Mutating a minibinder against Bacteroidota lactoylglutathione lyase

Target, lactoylglutathione lyase: MRIDHMALYTFQLEAMRAFYIKYFGATSNEKYLNPRKGFASYFLSFGQEGTPGGGARLEIMQKEQVPAHGLGAGAEYIGLTHLALAVGTRPEVDALTERLRADGYPVVGEPRTTGDGYYESVVLDPDGNRLELVAE

Starting binder: GLKEELAKAIALFFKKFPEIKEEIEKKNAPIEITVAMDEEEDEPVAMAQLYIPKLNIEILLRVYKENGKWKIKALISVGGKRPKEVELEE

All structures and binding effects here were predicted by computer, not measured.

1. A46M/E58N/L75A/R82L scored about the same as the starting binder, which remained the parent. Binder E58, on strand 3, had hydrogen-bonded to target Q62 and the backbone of target L13, E14 and A15, whereas the shorter, neutral asparagine only grazed that area. L82 gained packing against target F11, which may have offset the loss.

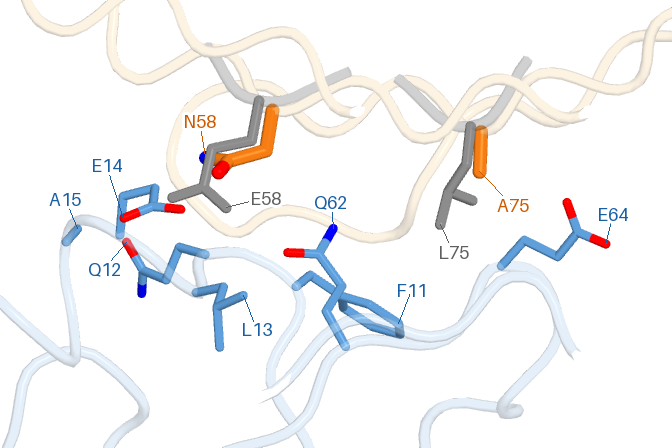
E58N and L75A near target F11 to A15, Q62 and E64, with old side chains gray, new ones orange and target residues blue. These views use one predicted model apiece and draw its polar contacts as dashes; only those that persist from model to model count as bonds in the text.

2. L60M was expected to make little difference and was not kept. The longer, flexible methionine on strand 3 retained leucine's contact with target Q62 and also reached target G38, without evident benefit.

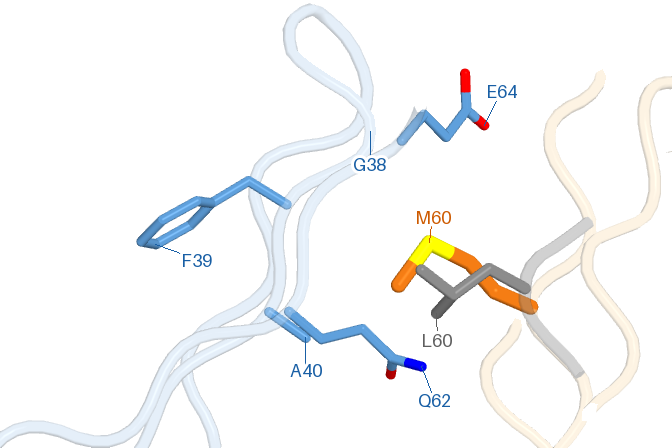
L60M with target G38, F39, A40, Q62 and E64.

3. M47H/R62K/R82P/E85A was expected to hurt badly. On strand 2, histidine hydrogen-bonded to the backbone of target P35 but gave up methionine's packing on target L33. Alanine at 85 lost both the hydrogen bond and the packing with target Q65. Either loss could have mattered, while binder K62 preserved the salt bridge to target E64.

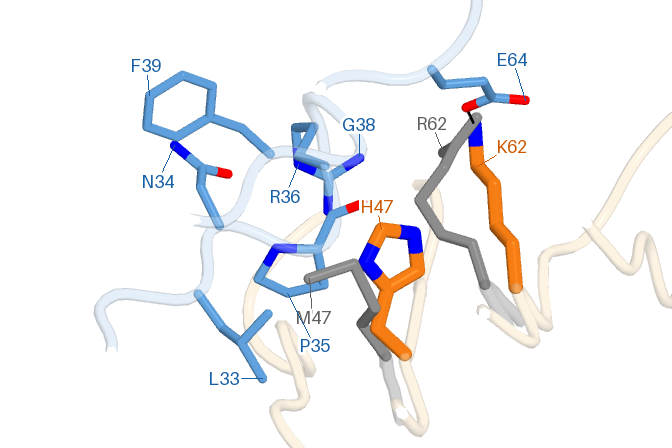
M47H and R62K with target L33 to R36, G38, F39 and E64.

4. V35A/D38E/R62Y/G80N was far inferior by the score. Binder E38 still paired with target R36, but the uncharged tyrosine at 62 could not replace arginine's salt bridge to target E64. That acid also ended up close to binder E85, suggesting added repulsion.

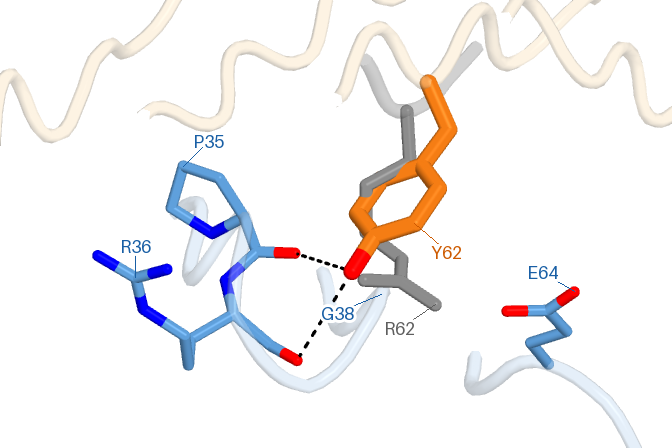
R62Y with target P35, R36, G38 and E64.

5. V35L/A36D/A46S/P83V left the score essentially unchanged, so the parent stayed. Aspartate at 36 on strand 1 lay against target L33 and P35 as alanine had. Valine at 83 lost proline's contact with target F11, at no apparent net cost.

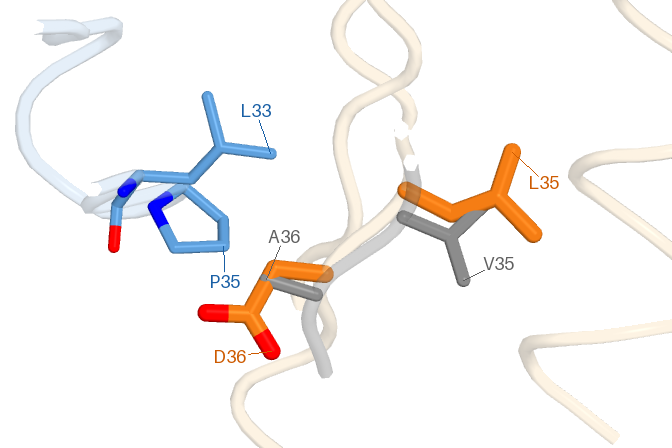
A36D and V35L with target L33 and P35.

6. R62Y alone was expected to give a weaker binder. Tyrosine packed against target G38 and E64 and hydrogen-bonded to the G38 backbone, but the salt bridge was gone. This isolated mutation suggests that a positive charge serves better here than an aromatic ring.

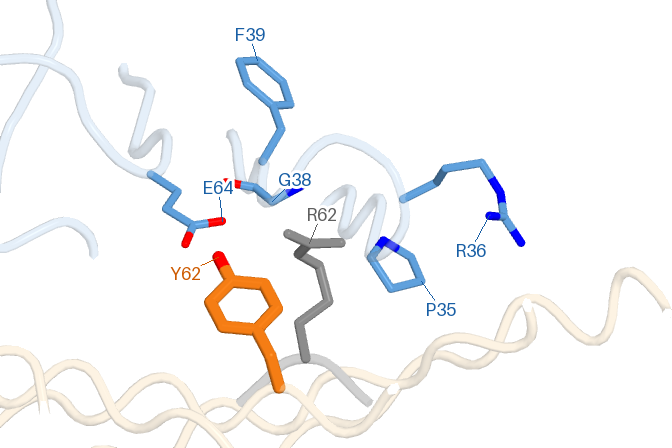
R62Y with target P35, R36, G38, F39 and E64.

7. E43D/Q49H/Y51G/E58M was expected to be a much weaker binder. D43 held on to target R36, but the other three mutations each removed a contact with target E14: a hydrogen bond from 49, ring packing from 51 and a backbone bond from 58. Methionine also lost glutamate's bonds to the backbone of target L13 and A15.

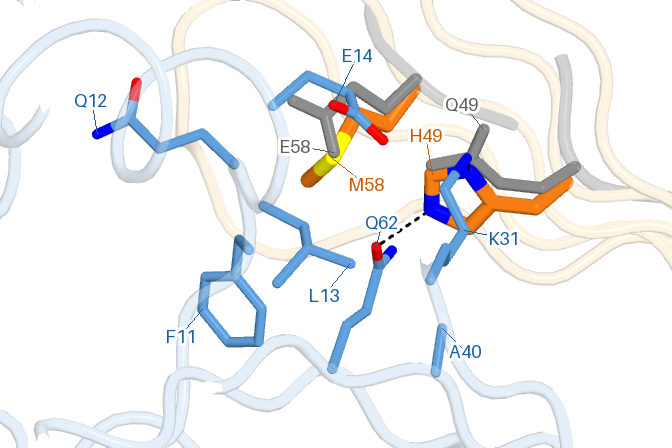
E58M and Q49H with target F11 to E14, K31, A40 and Q62.

8. E85F was expected to help and became the new parent. On strand 5, phenylalanine gave up a hydrogen bond to the backbone of target Q65, still packed on that residue, and reached target F11, as did binder L75. Covering this aromatic side chain probably outweighed the lost bond.

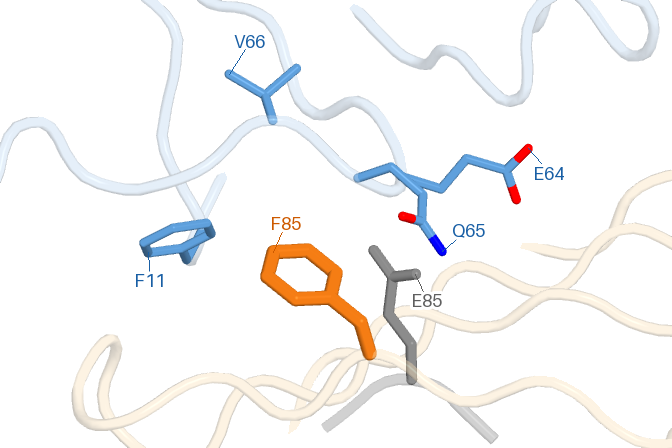
E85F with target F11, E64, Q65 and V66.

9. M37L/E58N/N67D scored far below that parent. Positions 37 and 67 had little or no contact with the target before or after. The clearest change was at 58, where asparagine only packed on target Q12 and made none of glutamate's hydrogen bonds. Binder L75 also left target F11.

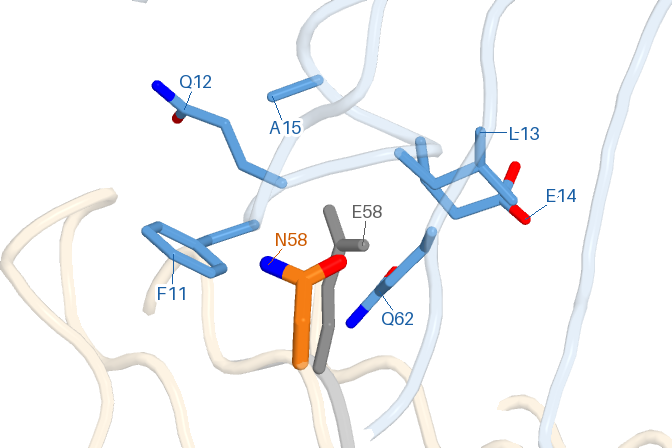
E58N with target F11 to A15 and Q62.

10. E43D/Q49Y/L60M/R62K was superior by the score, and all four mutations were carried forward. Tyrosine at 49 traded glutamine's hydrogen bonds to target E14 and K31 for one to target Q62, and its ring packed across target L13, E14, K31, A40 and Q62. M60 added contact with target G38 and E64. Binder K62 kept its salt bridge and bonded to the backbone of target R36, while D43 behaved like glutamate. The broad tyrosine packing is a plausible cause, though it was not isolated.

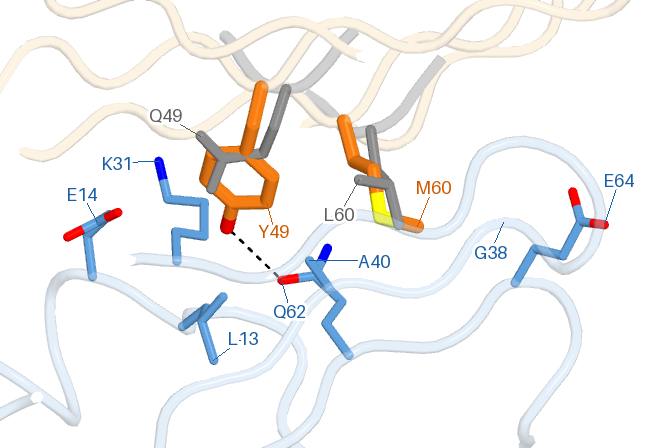
Q49Y and L60M with target L13, E14, K31, G38, A40, Q62 and E64.

11. V45D/Y51F/P83L was expected to hurt. Aspartate at 45 added a salt bridge to target R36, but binder D38 stopped packing on that arginine, and L83 lost target F11. F51 packed on target E14 as tyrosine had. Since binder D38 and D43 already served the arginine, another acid may have crowded the site.

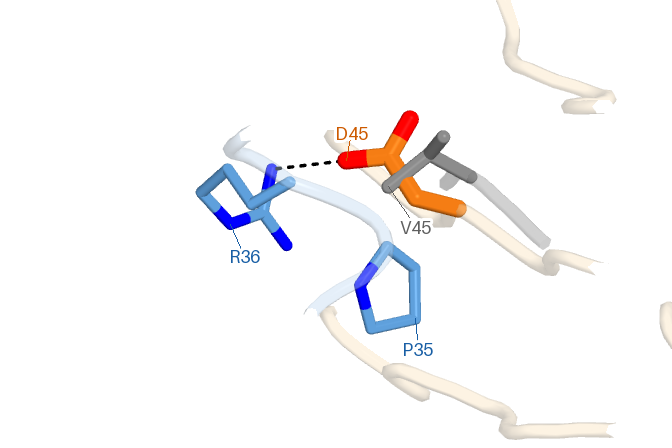
V45D with target P35 and R36.

12. T34V/A46G/M47E/E58Q was expected to weaken binding greatly. Valine removed the hydrogen bond from 34 to target K31, and E47 put a charge against nonpolar target L33 and P35. Q58 lost the backbone bond to target A15 but gained a bond to target Q62, which binder Y49 released. Glycine at 46 may also have loosened strand 2.

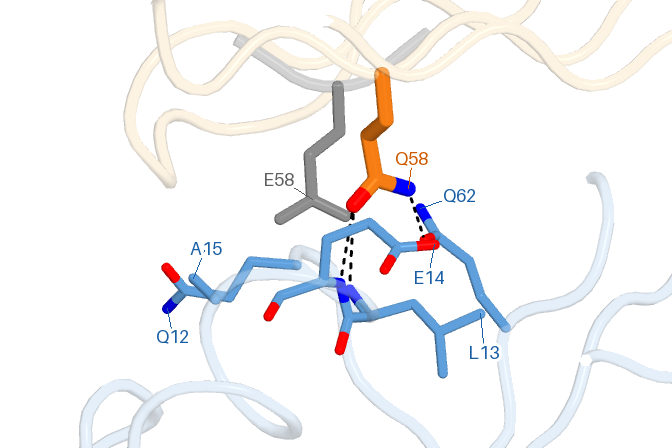
E58Q with target Q12 to A15 and Q62.

13. D43T/V45I/E58Q was inferior by the score. In the binder's loop, threonine still hydrogen-bonded to target R36 but could form no salt bridge. Q58 again missed the backbone of target A15, while I45 packed like valine. Either lost acid could account for the drop.

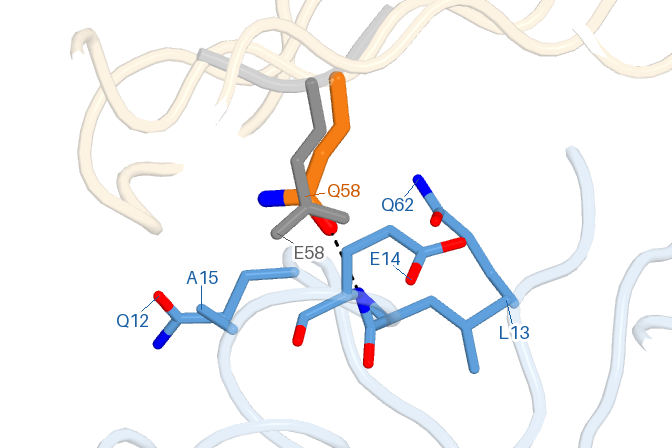
E58Q with target Q12 to A15 and Q62.

14. With A46L/M47K/K62Y/L75G, a much weaker binder was expected. K47 found hydrogen bonds to target G38 and Q62 but brought a charge into a largely nonpolar patch. Tyrosine at 62 again gave up the salt bridge to target E64, although binder K73 formed one. Glycine at 75 on strand 4 lost leucine's packing on target F11 and Q62.

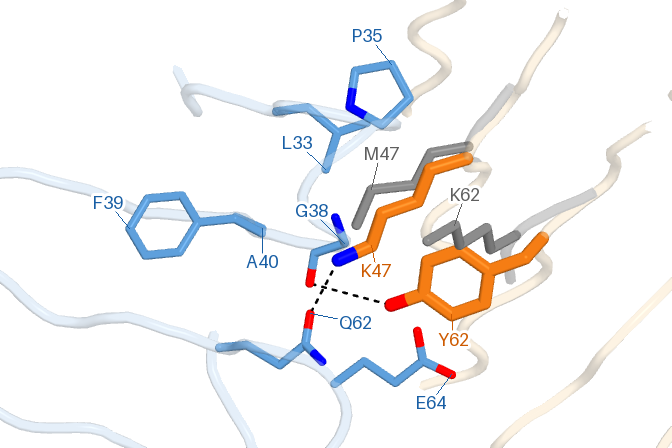
M47K and K62Y with target L33, P35, G38, F39, A40, Q62 and E64.

15. T34D/E58N/R82E was expected to be a stronger binder and took over as parent. D34 turned threonine's hydrogen bond with target K31 into a salt bridge, despite lying near the acidic target E14. N58 left the backbone of target L13 to A15 and bonded to target Q62 and the backbone of target F11, which it had not done in steps 1 or 9. E82 packed on target F11 and binder E40 paired with target R36, while Y49 lost some packing. The value of N58 therefore seems to depend on its surroundings.

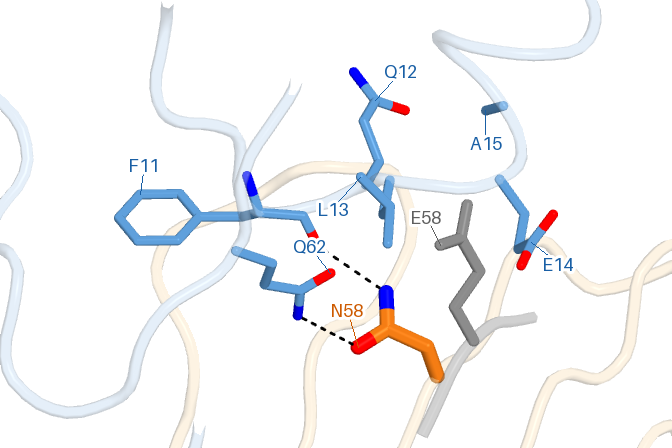
E58N with target F11 to A15 and Q62.

16. A46E/Y49W/N56Y/P83L was expected to hurt considerably. Tryptophan at 49 packed on target L33 and A40 but lost tyrosine's hydrogen bond to target Q62. Y56 and L83 lost hold of target Q12 and F11 respectively, and binder N58 no longer bonded to the F11 backbone.

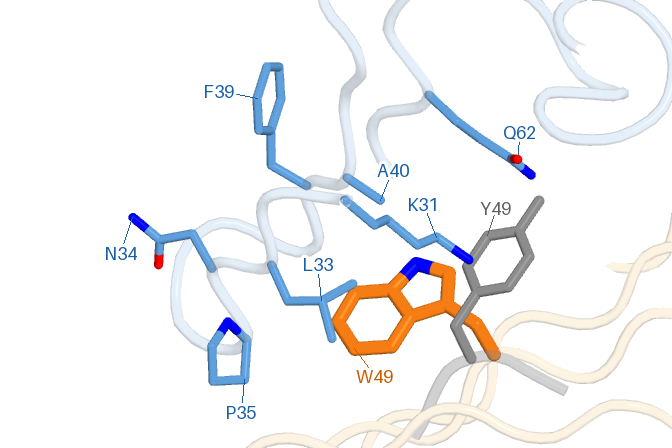
Y49W with target K31, L33 to P35, F39, A40 and Q62.

17. M60A by itself was far inferior by the score. Methionine had rested on target G38, F39 and Q62, and alanine was too short for any lasting contact. Binder N58 lost both hydrogen bonds too. Since leucine and methionine tied in step 2, hydrophobic bulk seems to be what matters, perhaps also to hold neighbors in place.

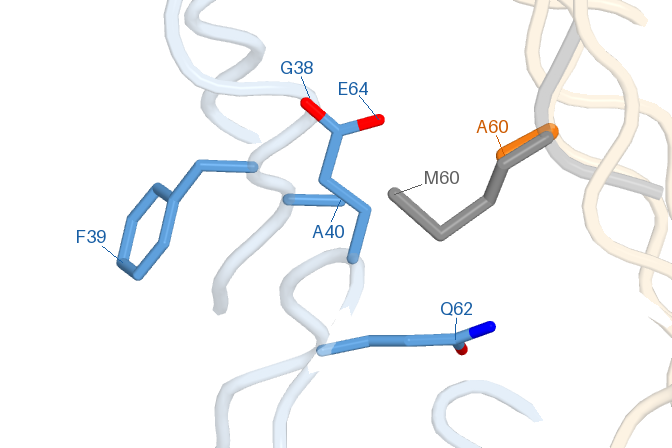
M60A with target G38, F39, A40, Q62 and E64.

18. Y49W/Y51H/N58P/E82L was expected to bind much more weakly. This time W49 packed widely and hydrogen-bonded to target E14, though again not to target Q62. Proline erased the contacts of 58 and, lacking a backbone NH, may have distorted strand 3. Binder N56 also lost its bond to target Q12.

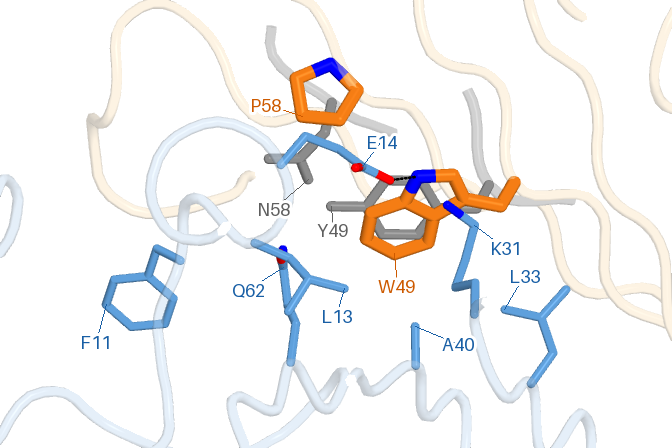
Y49W and N58P with target F11, L13, E14, K31, L33, A40 and Q62.

19. V45G/A46L/N58E scored below the parent. Glutamate at 58 regained its bonds to the backbone of target L13 to A15 in place of asparagine's bonds, but glycine at 45 gave up valine's packing on target P35 and R36. That lost packing is a likely cause, although the mutations were not separated.

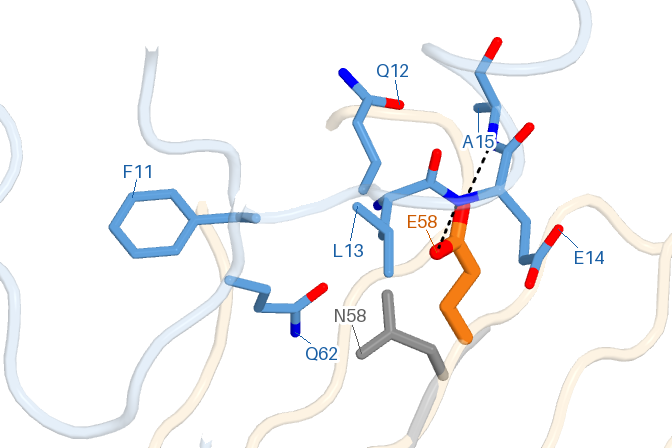
N58E with target F11 to A15 and Q62.

The best design came from step 15 and was expected to be a much stronger binder than the start, with a confidently predicted interface. It carried T34D/E43D/Q49Y/E58N/L60M/R62K/R82E/E85F.

Final binder: GLKEELAKAIALFFKKFPEIKEEIEKKNAPIEIDVAMDEEEDDPVAMAYLYIPKLNINIMLKVYKENGKWKIKALISVGGKEPKFVELEE

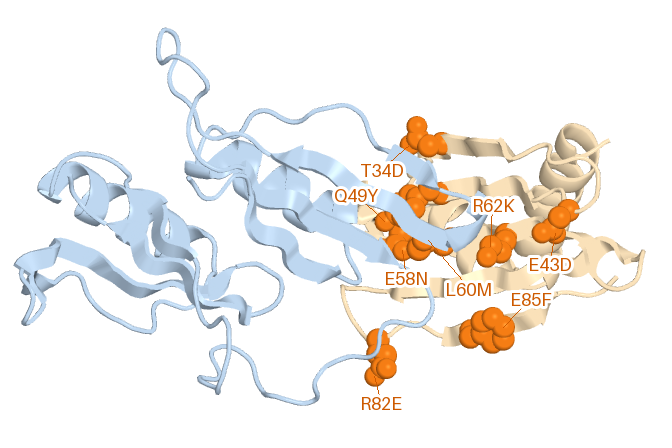
The final complex, with the target pale blue, the binder pale orange and side chains that differ from the start as orange spheres.

For this target, the predictions favor a binder sheet with a hydrophobic center and matching charges around it. Single mutations give the firmest evidence: binder position 60 needs a large nonpolar side chain against target Q62, and 62 prefers a positive charge beside target E64. Phenylalanine at 85 was also favored, although it was no longer among the final design's main contacts, where binder E82 and P83 covered target F11.

Combined mutations suggest the rest. The predictions favor methionine at 47 and valine at 45 over the target's L33 to G38 stretch, tyrosine at 49 against target A40 and Q62, aspartate at 34 for target K31, and acids at 38, 40 and 43 around target R36. Position 58 suits glutamate or, in the right setting, asparagine, bonding to the target backbone between F11 and A15. Avoid alanine at 60 and tyrosine at 62. On weaker evidence, also avoid charges at 47, another acid at 45, tryptophan at 49, and glycine or proline at contacting strand positions.